# Side-chain substitutions in a minibinder against Mesorhizobium flavodoxin

The target is a flavodoxin from Mesorhizobium, or possibly one domain of it. Its site is a largely hydrophobic surface of β-strands and flanking helices, which a 63-residue minibinder engages through backbone hydrogen bonds and side-chain packing.

Target sequence: MRTIPGIAGRRVLTLYYSRSGHTRTVATQIHGLVGGDLVEIRTVEPYPDDYDALVARNAAQQRSDYKPPLLTPVDNPAEYDLIFIGSPLWNVRLTPPVRSFLSSHDLSGKIIAPFVTYIVERPGAVAAGYRRIMPGCHHSGWRRGPG

Starting binder: EEAVIGFFPLLRGRGHDALDDVERAIKARSSQFAERNSPSSVRRFVRRVLEALGIDPDFVDRQ

In silico complex, binder last:
Amino acid sequence: MRTIPGIAGRRVLTLYYSRSGHTRTVATQIHGLVGGDLVEIRTVEPYPDDYDALVARNAAQQRSDYKPPLLTPVDNPAEYDLIFIGSPLWNVRLTPPVRSFLSSHDLSGKIIAPFVTYIVERPGAVAAGYRRIMPGCHHSGWRRGPG
Amino acid sequence: EEAVIGFFPLLRGRGHDALDDVERAIKARSSQFAERNSPSSVRRFVRRVLEALGIDPDFVDRQ
């Protein structure tokens, strides 16, 4: 398998899961800057569109440590030197699709650059600097209503 | 409501334990900051990653 060279000739992978598009937007911007390969994690069984059903399924999968099967196009993650890994935060945790990827691959010696997306209810709170991930930030990457 | 990006320090993978390392970083990042989702915040993140790898961060301007 041939990988596309990234910035400075490095083998770079930008890998992400996204439901509402926020993580996809960030991953696309990273890929535009570093080149290499851009891969979206997809699950064999998609998550439901219904918000309450999604929340319930995530809670159940997180509680049982279930690793959903993936439709991953990444044949050999070990070919990369640098791996950006992106996920929304659901209930202040990585989503089960990203957890499934990370638990099923040997990434020994690889440089991993994690990034997450989430929604905060108070605009401007982030502008004063980073604050820790709070319990009210769960379901990052989900729309919180029609807006 | 505001979409926010949380960035984490680079990690070196340790076999199949990368999940635990990333989750530990998320839980420990209470003192780290998140930034507004913007092209400039993503660019700063990428520049920091390149610097940590000894790569000239100005390479982002050549793509």

The binder's first strand pairs with target V116, Y118 and V120, and its second with target G109, K110 and I112. Its first helix lies against target L94, R99 and L102, and its second against target I30, L33, L82 and F84.

All structures and binding outcomes here are computed predictions, with no experimental measurements behind them. Each variant is made from, and compared with, the parent sequence, meaning the best design so far. Substitutions always refer to the binder, and target residues are labelled as such.

1. It seems from the prediction that R29Q/A34E, when placed in the parent sequence, is inconsequential for binding. Both positions lie in a binder loop. R29 rests against target Y130 and A34 only grazes the target, while neither replacement makes a lasting contact. These peripheral contacts appear dispensable, and the parent is kept.

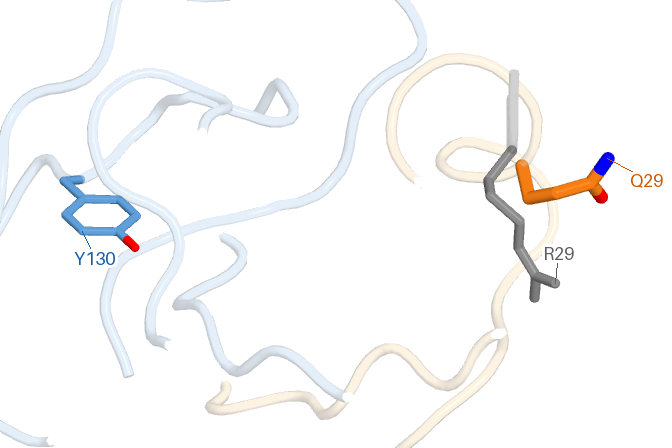
R29Q near target Y130, with the old side chain in gray, the new one in orange and target residues in blue. The close-ups each come from a single predicted structure, whose polar contacts are dashed; the description keeps to bonds found in a majority of the models.

2. Binding is next modelled for F33G/L53I, and the result is parity with the parent. Loop position 33 has no stable contact with either side chain. In the second helix, isoleucine keeps the leucine's contact with target I111 but loses target L82, while binder V49 picks up target A113. One hydrophobic contact may offset another, and the parent stays.

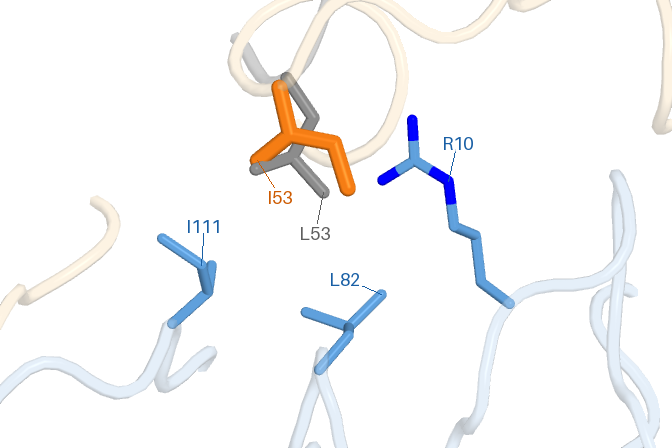
L53I with target R10, L82 and I111.

3. In the G6A/F59L variant, predicted recognition of the target is better. A6 keeps the first strand's backbone hydrogen bond to target V116. In the third helix, L59 still touches target I7 but gives up the phenylalanine's contact with target A8. The contacts do not explain the gain, though replacing a flexible glycine may steady the strand. Both substitutions enter the parent.

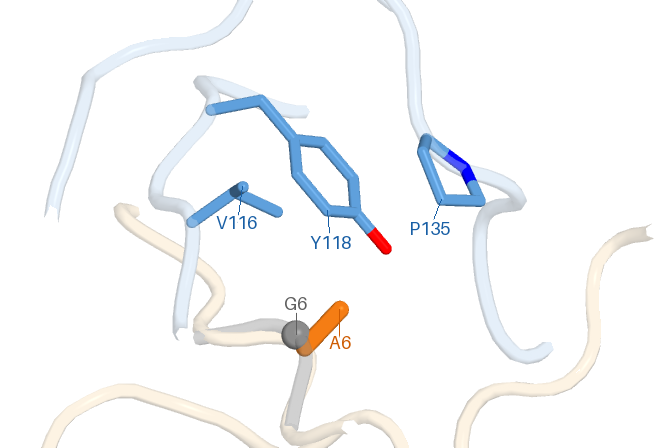
G6A with target V116, Y118 and P135.

4. The expectation is that F8H/A18R leaves binding unchanged. In the first strand, H8 still touches target P114 but loses the backbone bond to it and the contact with target V116. In the first helix, R18 reaches much farther than alanine and hydrogen-bonds to the backbone of target L107 and K110. Binder G13 and G15 lose their bonds to those same residues, so the arginine seems to replace existing interactions. Neither substitution is retained.

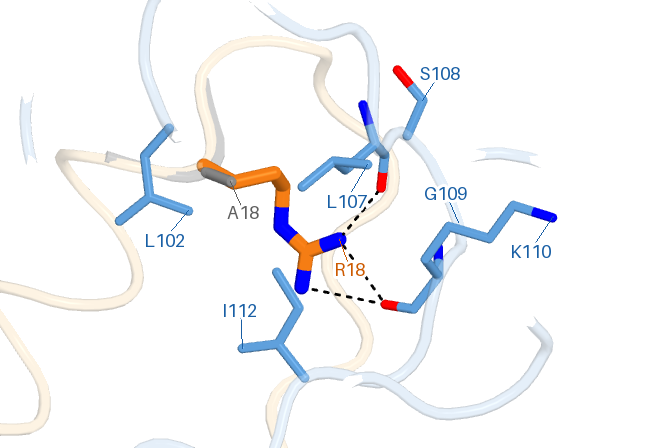
A18R with target L102, L107, S108, G109, K110 and I112.

5. Against the target, R12F/R43V is predicted to perform on par with the parent. Second-strand position 12 shifts its contact from target G109 to I111, and V43 in the second helix touches target L33 as the arginine does. Neither positive charge appears essential, and the parent stands.

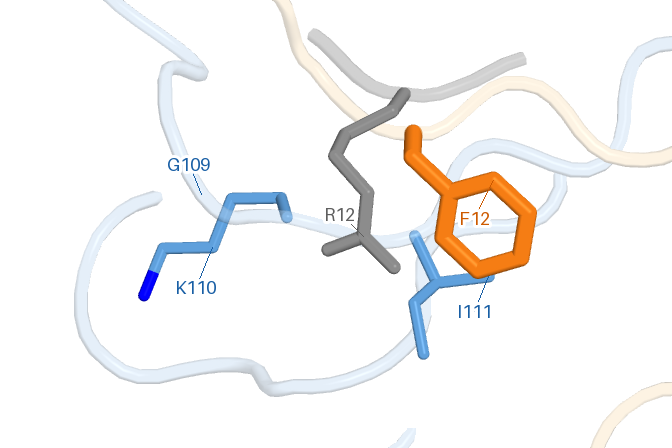
R12F with target G109, K110 and I111.

6. A6Y/E23N appears unfavorable to binding in the model. Y6 keeps the backbone bond to target V116 and adds packing against it. In the first helix, however, N23 loses the glutamate's salt bridges to target R93 and R99 and its hydrogen bond to the backbone of target L94. A shorter, neutral side chain poorly suits this basic patch, which is the likelier cause of the loss. The pair is dropped.

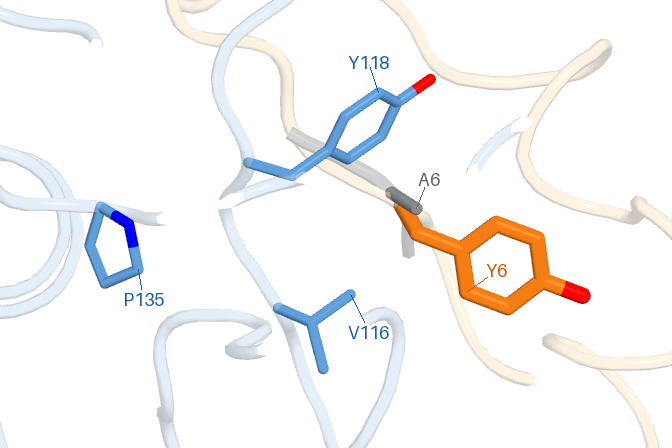
A6Y with target V116, Y118 and P135.

7. For S31P/A52D, the computed result is a gain in binding over the parent. Loop residue S31 has no stable contact, whereas P31 lies against target W142, which binder R29 now also touches. Position 52, in the second helix, stays clear of the target. Proline rings sit well on aromatic faces and stiffen loops, so P31 is the plausible contributor, although it is not tested alone. Both are carried forward.

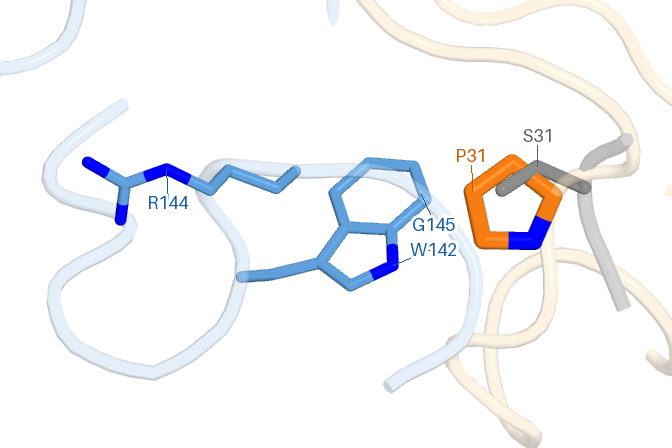
S31P with target W142, R144 and G145.

8. In the I26T/V42T variant, modelled recognition is poorer. In the first helix, T26 trades target L89 for V116, and binder V22 and E23 lose their packing against target L94. Binder K27 also comes close to the like-charged target R93. In the second helix, T42 keeps the valine's contacts with target Q29 and I30 and adds a hydrogen bond to the former. That bond probably cannot repay the cost of putting hydroxyl groups into nonpolar packing. The parent is kept.

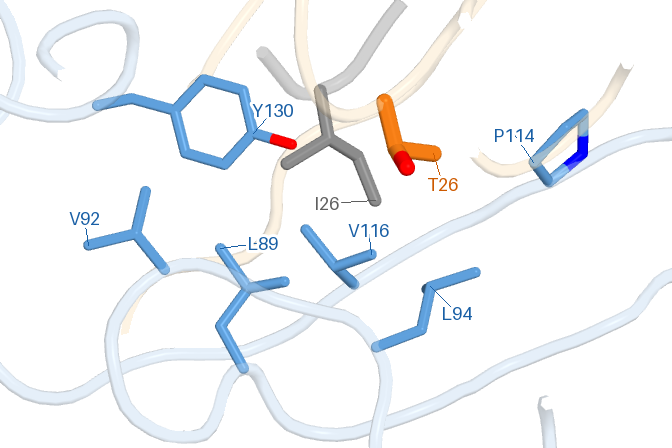
I26T with target L89, V92, L94, P114, V116 and Y130.

9. The prediction is that F8H/P31A weakens binding. H8 holds on to target P114 but loses the phenylalanine's contacts with target V116 and W142. A31 and binder R29 also lose that tryptophan. F8H is tolerated alongside A18R in variant 4, before P31 is present, so the loss of the whole cluster around target W142 may be what matters here. Both substitutions are discarded.

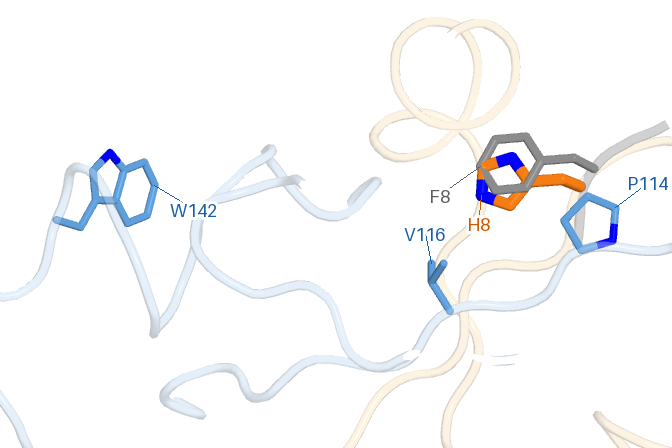
F8H with target P114, V116 and W142.

10. Against the target, E1D/E2A is computed to perform as well as the parent. At the N-terminus, D1 still touches target I119, and A2 keeps the backbone bond to target V120, which needs no particular side chain. Small gains and losses elsewhere apparently balance, and the parent is unchanged.

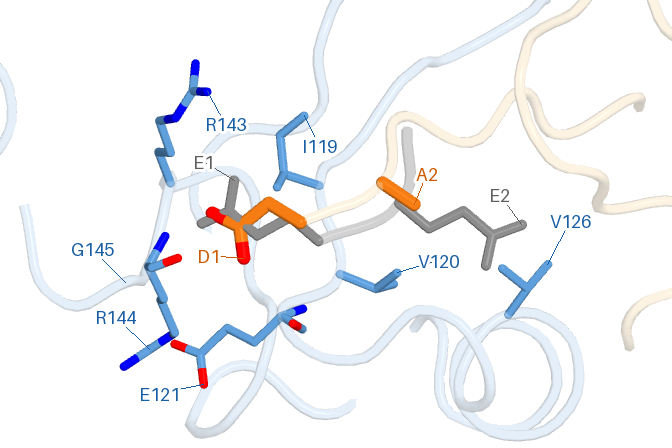
E1D and E2A with target I119, V120, E121, V126, R143, R144 and G145.

11. E2T/A3Y seems to make no difference to predicted binding. T2 adds side-chain contact with target V120. Where A3 only skims the surface, Y3 hydrogen-bonds to target H22 and lies against target I119. Binder R29 and P31 lose target W142, however, which may cancel these first-strand gains. The pair is not adopted.

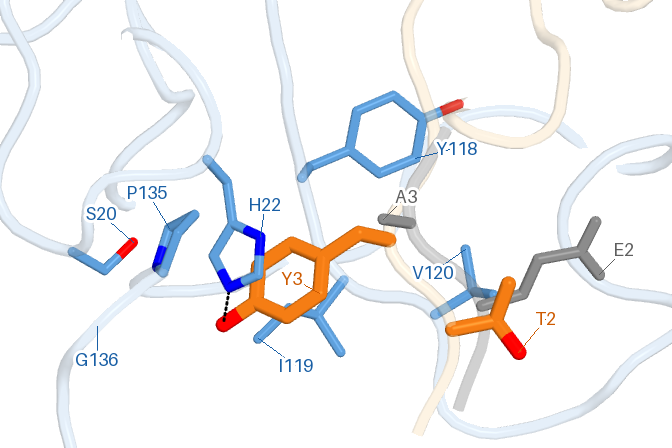
E2T and A3Y with target S20, H22, Y118, I119, V120, P135 and G136.

12. Binding is modelled for A6Y/V22W, and the result is an improvement on the parent. V22, in the first helix, reaches target L94 and P114. W22 keeps these and extends to target I85, G86, L102, F115 and V116, suggesting that the indole fills a hydrophobic pocket that valine leaves partly empty. Y6 retains the backbone bond to target V116 but loses the alanine's contact with target W142. The tryptophan offers the clearer explanation, but the pair is tested together, and both join the parent.

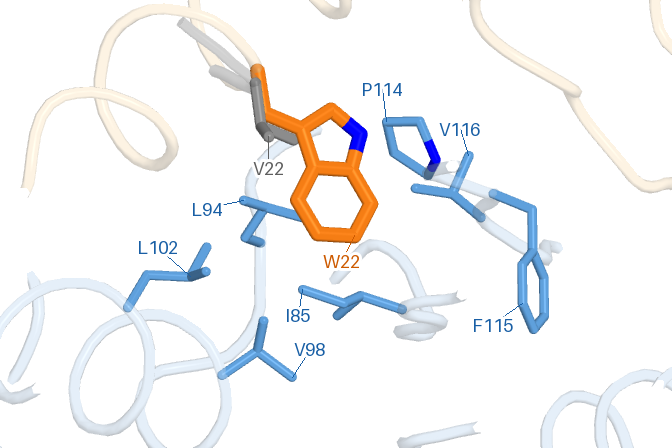
V22W with target I85, L94, V98, L102, P114, F115 and V116.

13. In the Y6A/F33V variant, predicted recognition declines. A6 keeps the backbone bond to target V116 and gains contact with target Y130, while position 33 remains off the target. Binder V46 loses target V34, but other contacts appear, so the contacts give no clear cause. Tyrosine may help through its greater preference for β-strands. The parent is retained.

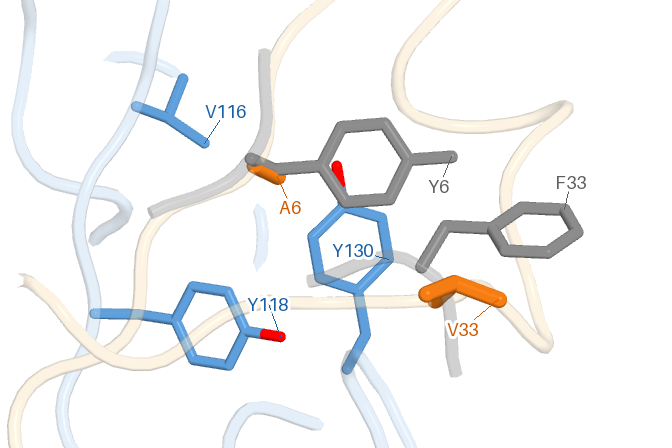
Y6A and F33V with target V116, Y118 and Y130.

14. V4Y/R48A is expected to weaken binding. In the first strand, Y4 keeps the backbone bond to target Y118 and the contact with target V120, but loses the valine's packing against the target tyrosine. Binder W22 also loses target G86. Position 48 makes no stable contact either way. The ring may be too bulky for position 4, although R48 could matter to the binder's second helix. Neither change is kept.

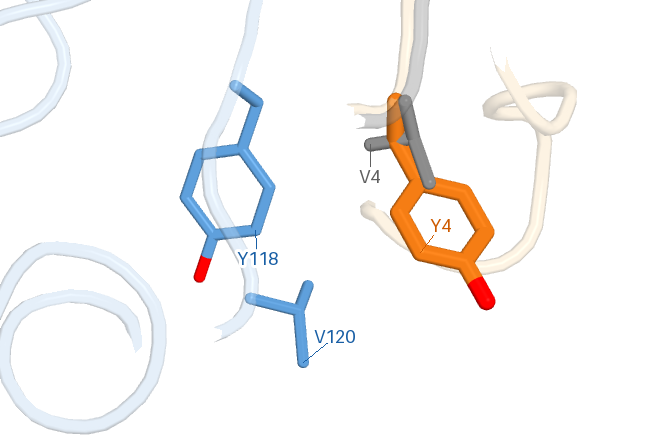
V4Y with target Y118 and V120.

15. Against the target, F33V/E51A matches the parent in the prediction. Neither loop position 33 nor second-helix position 51 holds a contact before or after, and the parent stays. Because F33V is tolerated here, Y6A becomes the likelier cause of the loss in variant 13.

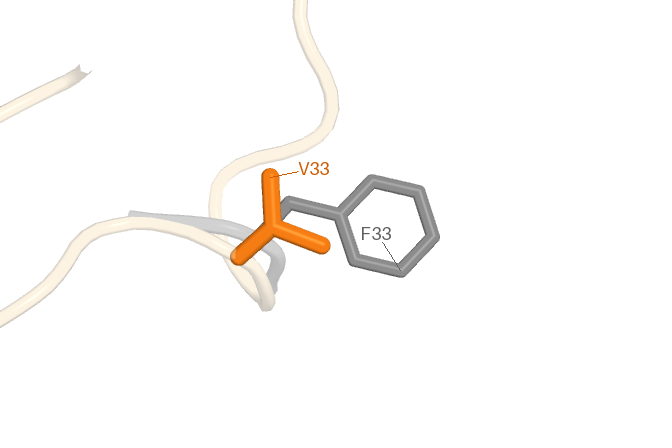
F33V, with no target residue close enough to be drawn.

16. It seems that E1M/P39L is favorable to modelled binding. E1 touches target I119, whereas M1 also reaches target V120 and E121 and removes a negative charge near that glutamate. In the second helix, L39 settles against target Q29, which proline only brushes. Either nonpolar side chain could account for the gain, and both are carried forward.

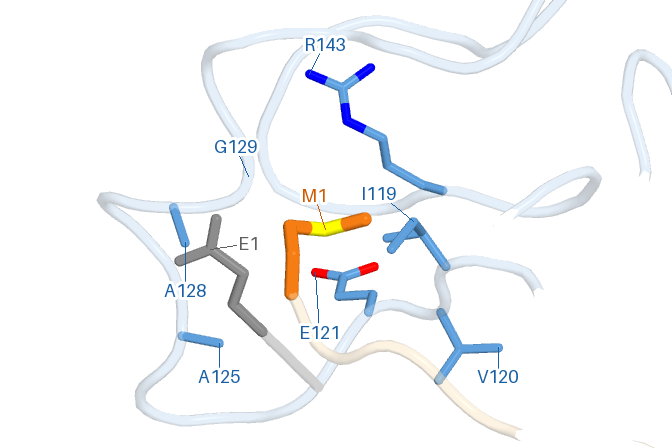
E1M with target I119, V120, E121, A125, A128, G129 and R143.

The best design carries E1M/G6Y/V22W/S31P/P39L/A52D/F59L. It is predicted to bind far better than the starting binder, with a confidently modelled interface.

Final binder: MEAVIYFFPLLRGRGHDALDDWERAIKARSPQFAERNSLSSVRRFVRRVLEDLGIDPDLVDRQ

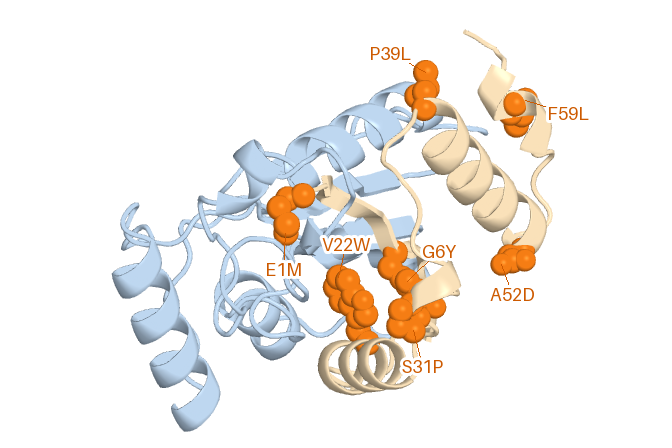
The final complex, with the target in pale blue, the binder in pale orange and side chains that differ from the start as orange spheres.

Against this target, the predictions favor a binder that keeps its backbone pairing along target G109 to V120, with compact valine at position 4, tyrosine at 6 and phenylalanine at 8. In the first helix, they favor tryptophan at 22 for the hydrophobic pocket, glutamate at 23 beside target R93 and R99, and isoleucine at 26. The second helix covers its nonpolar patch with V42, F45, V46, V49 and L53. M1, P31 and L39 accompany gains at the edges, although P31's contact with target W142 does not persist in the final model. Positions 33, 34 and 51 appear tolerant.

Since substitutions are made in pairs, each individual preference is an inference. The predictions argue against removing the charge at 23, putting polar groups at 26 and 42 together, enlarging position 4, or returning position 6 to alanine once W22 is present. New hydrogen bonds bring no predicted benefit in the variants where existing contacts are lost along the way.